# Nanobody substitutions against the ribosomal silencing factor RsfS

Target, bacterial RsfS: MLEGYELAKKITELMLEKKAFDIKIIDLKGQNSSFDFFVLATGSVDQHIKTIADFVAKALSKLGVKPAGSEGKSNLNWVLLDYSEVIVHIFDPESREFYKLEKLFDDCVIEDIEEPEIA

Starting nanobody, numbered sequentially along its chain: QVQLQESGGGLVQAGDSLRLSCTTSGSIFNDLSYGWFRQAPGEEREFGASISQLGIPLYADSVKGRFTISRDNAKNTVYLQMNSLKAEDTAVYYCAASDVPIVYNPEGADYWGQGTQVTVSS

All structures and outcomes here come from computational prediction, and none was measured in the laboratory.

## 1. D99S/Y104F

The predicted binding outlook for D99S/Y104F is positive. In the binder's CDR3, Ser99 gives up the aspartate's hydrogen bond to target Asn75. Phe104 loses the tyrosine's hydrogen bonds to the target backbone but still rests against target Trp78, Tyr99, Leu101 and Leu104. Nonpolar contact may matter more here than those bonds. This candidate becomes the current lead.

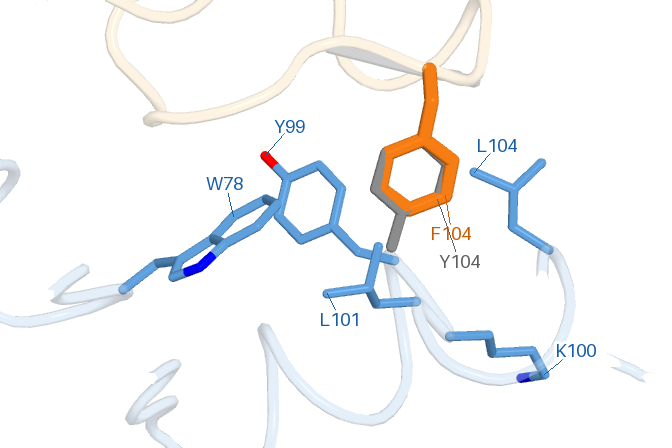
Y104F near target Trp78, Tyr99, Leu101 and Leu104, with the old side chain gray, the new one orange and target residues blue. Here and below, any dashes link polar atoms that lie close in one sampled model; the text goes by what most predictions agree on, which may be fewer bonds.

## 2. Q53R/S99D/F104Y

Q53R/S99D/F104Y is flagged for a large predicted affinity loss. Arg53, in CDR2, forms a salt bridge with target Glu71, but a backbone hydrogen bond to that residue disappears. The other substitutions restore the starting residues: binder Tyr104 recovers its hydrogen bonds, while Asp99 only grazes target Asn75. The added polar contacts apparently do not compensate.

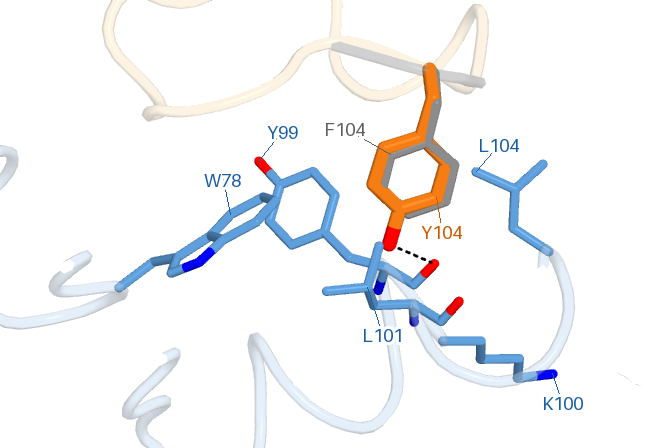
F104Y beside target Trp78, Tyr99, Leu101 and Leu104.

## 3. L58Y/P101V

In the computational screen, L58Y/P101V is predicted to weaken binding sharply. Binder Leu58, in CDR2, lies against the target's helical Leu104 and Phe105. Tyrosine instead meets target Phe38 and hydrogen-bonds to His89. In CDR3, Val101 keeps the proline's contacts with target Trp78 and Leu80 and adds Glu71. Losing the helix contact or the proline's rigidity could explain the decline.

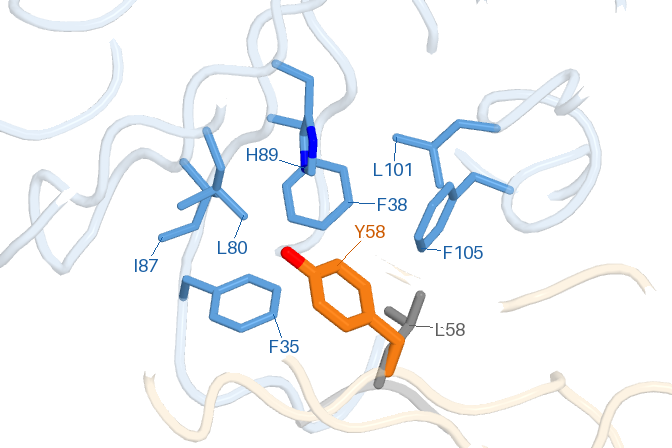
L58Y among target Phe38, His89 and Phe105.

## 4. P57S/P101L/F104N

As far as modelled binding goes, P57S/P101L/F104N is highly detrimental. No reliable complex emerges, so the new contacts are unknown. The binder loses Pro57, which skims target Ser34 and Phe35, and Pro101, which sits on target Trp78 and Leu80. Looser loops, or a polar asparagine in place of Phe104, are plausible causes.

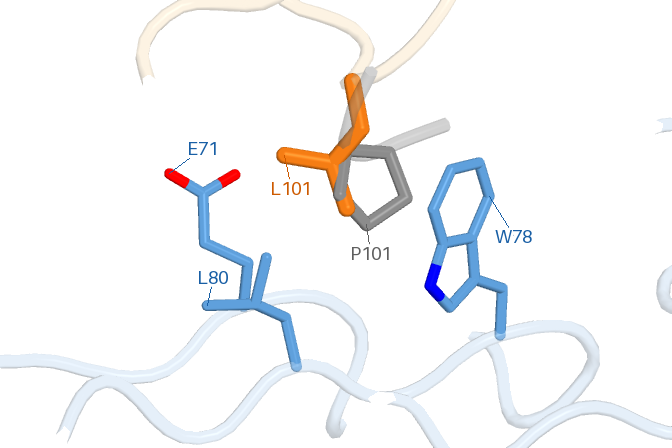
P101L near target Glu71, Trp78 and Leu80.

## 5. L58K/G108A

Judged against the current lead, the L58K/G108A candidate's predicted hold is far looser. Again the binder cannot be placed with confidence. Lysine brings a charge to a position facing target Leu104 and Phe105, which is probably costly, although the added methyl at CDR3 position 108 may contribute.

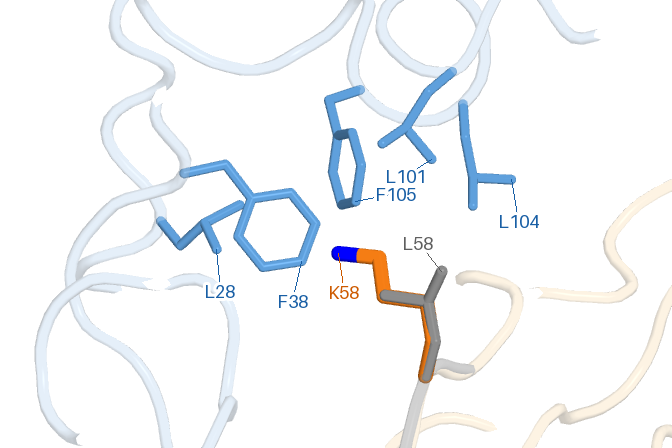
L58K laid onto the current lead's pose, near target Phe38, Leu104 and Phe105.

## 6. L58F/G108A

With L58F/G108A, the modelled complex weakens. Binder Phe58 trades target Leu104 and Phe105 for Phe35 and Phe38, while Ala108 touches target Tyr99, which glycine only brushed. Since candidate 5 also carries G108A, phenylalanine appears better tolerated than lysine at position 58. Like tyrosine, however, it misses the helix.

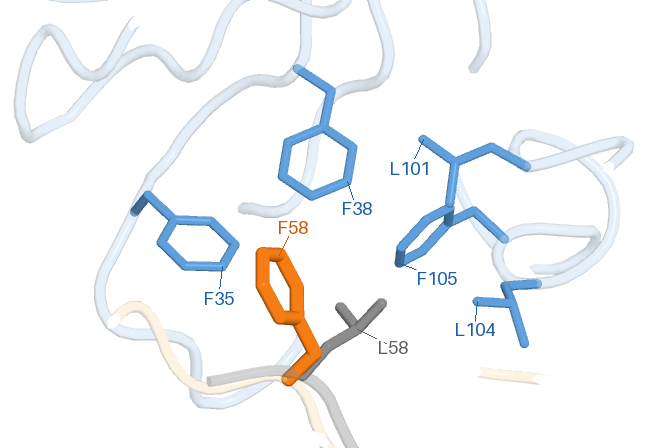
L58F among target Phe35, Phe38, Leu104 and Phe105.

## 7. L58I/N105L

For L58I/N105L, the computed outlook is favorable. Binder Ile58 gives up target Leu104 but retains Phe105 and gains Phe35 and Phe38. In CDR3, Leu105 settles against the target's helical Phe98 and Tyr99, which asparagine scarcely reached. Both aliphatic side chains meet aromatic surfaces, and either could supply the gain. This candidate becomes the current lead.

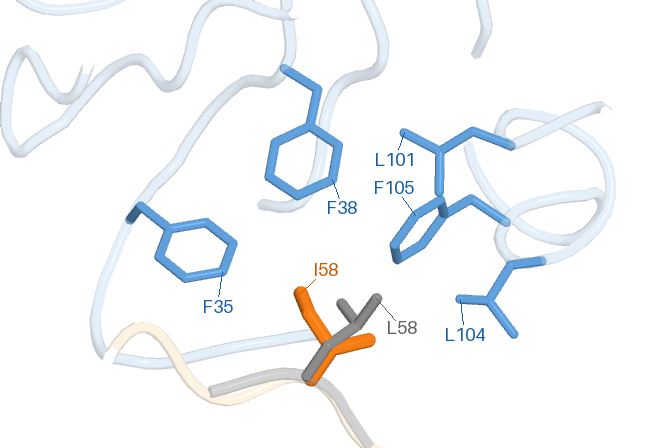
L58I beside target Phe35, Phe38 and Phe105.

## 8. Y34F/V100D

The prediction flags Y34F/V100D as making little difference to affinity. Position 34, in CDR1, has no consistent target contact with either ring. Binder Asp100 preserves the valine's contacts with target Trp78 and Tyr99 and adds hydrogen bonds to Asn77 and Tyr99. The cost of stripping water from a carboxylate may offset those bonds. Neither substitution is adopted here.

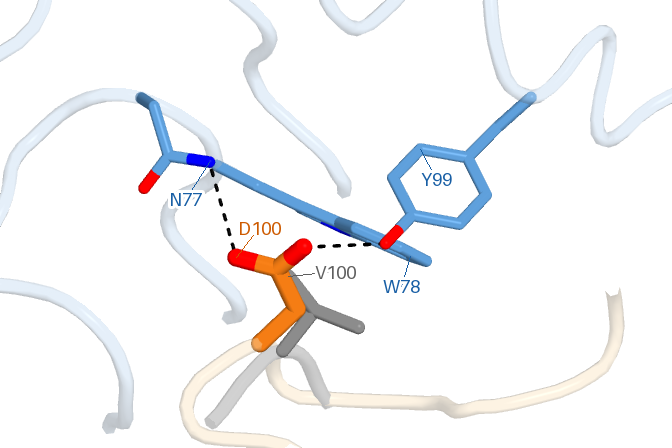
V100D near target Asn77, Trp78 and Tyr99.

## 9. V100I/F104Y

The screen predicts weaker binding for V100I/F104Y. Binder Ile100 touches the same target residues as valine. Tyr104 hydrogen-bonds to the backbone of target Tyr99 and Leu101 but leaves Trp78, and binder Pro101 loses contact with target Glu71. As in candidate 2, restoring the hydroxyl accompanies a decline, although it is never tested alone.

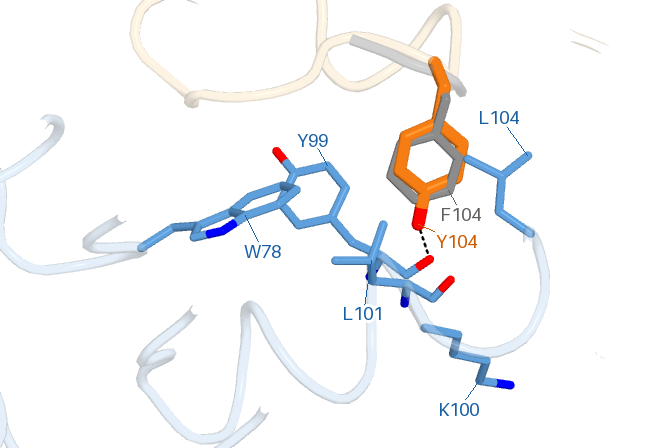
F104Y alongside target Trp78, Tyr99 and Leu101.

## 10. E107D/G108L

For predicted binding, E107D/G108L is detrimental. The shorter binder Asp107 hardly reaches target Phe98, on which glutamate rested. Leu108 gains target Tyr99, but binder Val100 loses that same ring and Leu105 loses target Phe98. The added bulk may crowd its CDR3 neighbors away from the helix.

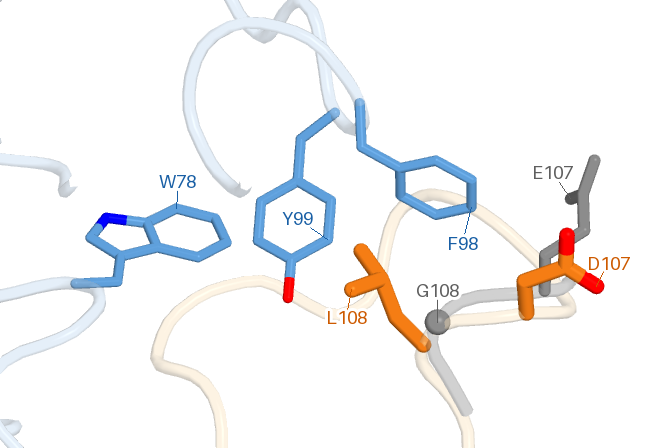
E107D and G108L near target Phe98 and Tyr99.

## 11. L105F/E107Y

Compared with the current lead, L105F/E107Y has a much looser modelled grip. The binder shifts position, and both residues leave target Phe98. Binder Phe105 now lies on the target's strand residues Ser70, Glu71 and Leu80, and Tyr107 on Asp82. The original arrangement may lack room for both rings.

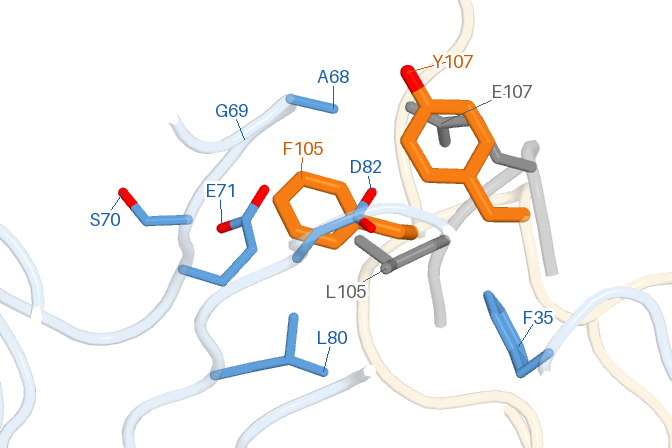
L105F and E107Y near target Ser70, Glu71, Leu80 and Asp82, with the old binder laid onto the new pose.

## 12. P101A/F104M/L105R

Owing to P101A/F104M/L105R, the predicted complex weakens greatly, and no dependable arrangement is found. CDR3 loses the proline against target Trp78, the ring against target Leu101 and Leu104, and the leucine against target Phe98. Added flexibility and a charge beside this nonpolar surface may both be responsible.

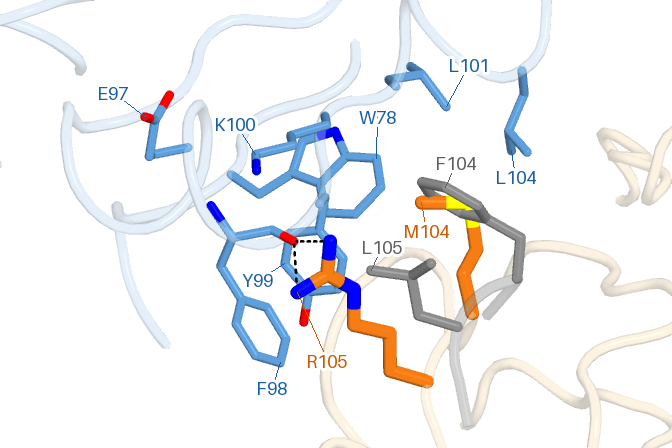
F104M and L105R near target Phe98, Tyr99, Leu101 and Leu104.

## 13. S33N/Y34F/V100D

The modelled outlook for S33N/Y34F/V100D is positive. Binder Asp100 again hydrogen-bonds to target Asn77 and Tyr99, and Phe34 still has no steady contact. Only S33N distinguishes this candidate from candidate 8, so that CDR1 substitution appears to tip the balance in this background. The contacts do not explain why: Asn33 merely grazes target Glu71, which serine did not consistently reach, and binder Pro101 loses its contact there. This candidate becomes the current lead.

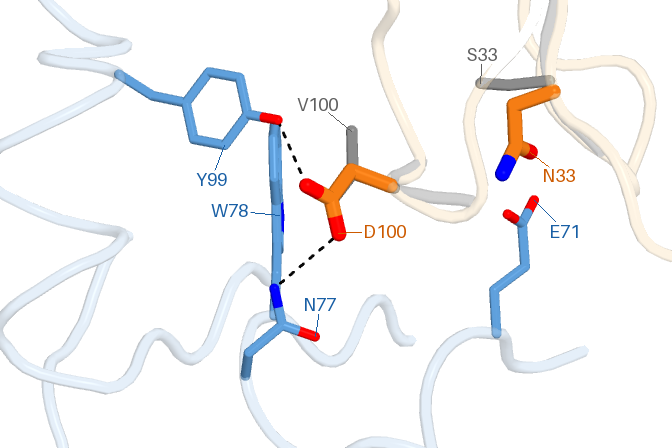
S33N and V100D with target Glu71, Asn77, Trp78 and Tyr99.

## 14. I56V/F104E

I56V/F104E is flagged for a steep drop in predicted affinity, with no credible binding geometry. Valine shortens the CDR2 side chain that spans target Phe35, Leu80, Asp82 and Ile87. Glutamate replaces the ring facing target Tyr99, Leu101 and Leu104. Burying that charge seems the likelier penalty, though the two effects are not separated.

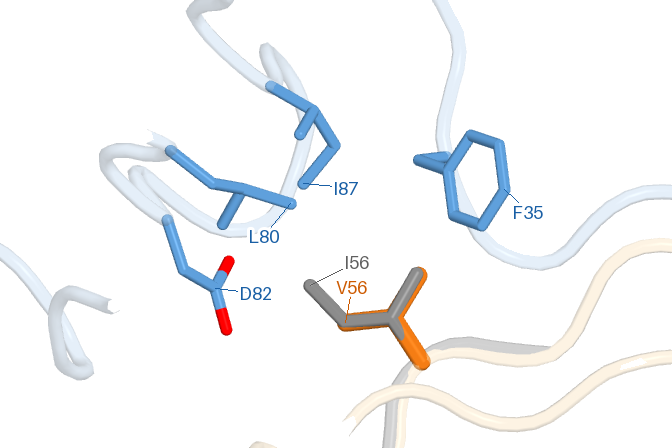
I56V laid onto the current lead's pose, near target Phe35, Leu80, Asp82 and Ile87.

## 15. N33R/D100F

In the screen, N33R/D100F is predicted to weaken binding greatly. Binder Arg33 forms a salt bridge with target Glu71. Phe100 stays against target Trp78 and Tyr99 but cannot make the aspartate's hydrogen bonds. Elsewhere, binder Ile58 loses target Phe35 and Ile102 loses target Phe38, suggesting that the larger side chains disturb the wider fit.

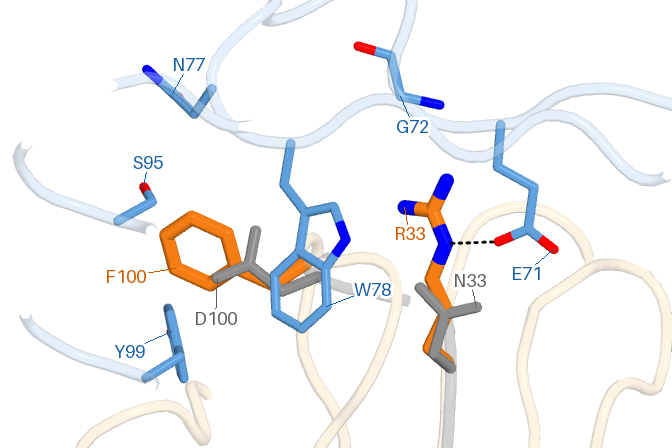
N33R and D100F with target Glu71, Asn77, Trp78 and Tyr99.

## 16. I58V/S99I

As far as computed binding goes, I58V/S99I is roughly neutral. Binder Val58 loses target Phe35 and Phe38 but keeps Phe105, perhaps the more important contact. Ile99, like serine, only skims target Asn75. The current lead stands.

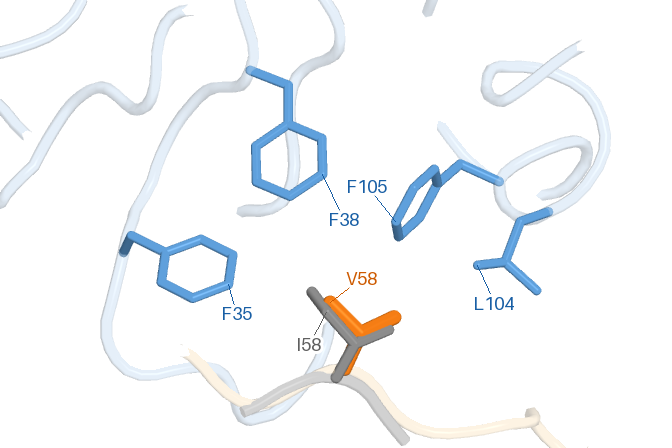
I58V near target Phe35, Phe38 and Phe105.

## The resulting design

Candidate 13 is the best overall. It carries S33N/Y34F/L58I/D99S/V100D/Y104F/N105L, has a confidently modelled interface, and is predicted to bind far better than the starting nanobody.

Final sequence: QVQLQESGGGLVQAGDSLRLSCTTSGSIFNDLNFGWFRQAPGEEREFGASISQLGIPIYADSVKGRFTISRDNAKNTVYLQMNSLKAEDTAVYYCAASSDPIVFLPEGADYWGQGTQVTVSS

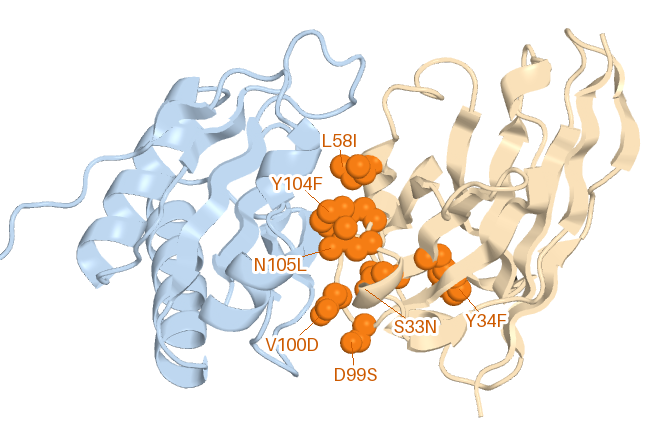
The final complex, with the target pale blue, the binder pale orange and side chains that differ from the start as orange spheres.

## What RsfS wants from a binder

The predictions favor nonpolar coverage of the target's helical residues and neighboring strands, though most of the evidence comes from combined substitutions. In CDR3, they favor Phe104 against target Tyr99, Leu101 and Leu104, and Leu105 and Glu107 against target Phe98. Binder Pro101 and Ile102 cover target Trp78, while Asp100 supplies hydrogen bonds to target Asn77 and Tyr99.

In CDR2, they favor Ile56 over target Phe35 and Leu80, and an aliphatic residue at 58 that reaches target Phe105. Binder Ser52, Gln53 and Leu54 hold target Glu71 through hydrogen bonds, with CDR1's Asn33 nearby.

Predicted binding falls in candidates with aromatic or charged residues at binder position 58, or with replacements for Pro101, Phe104 or Gly108. It also falls in both candidates that pair an arginine with target Glu71, so a new salt bridge does not guarantee a better modelled interface.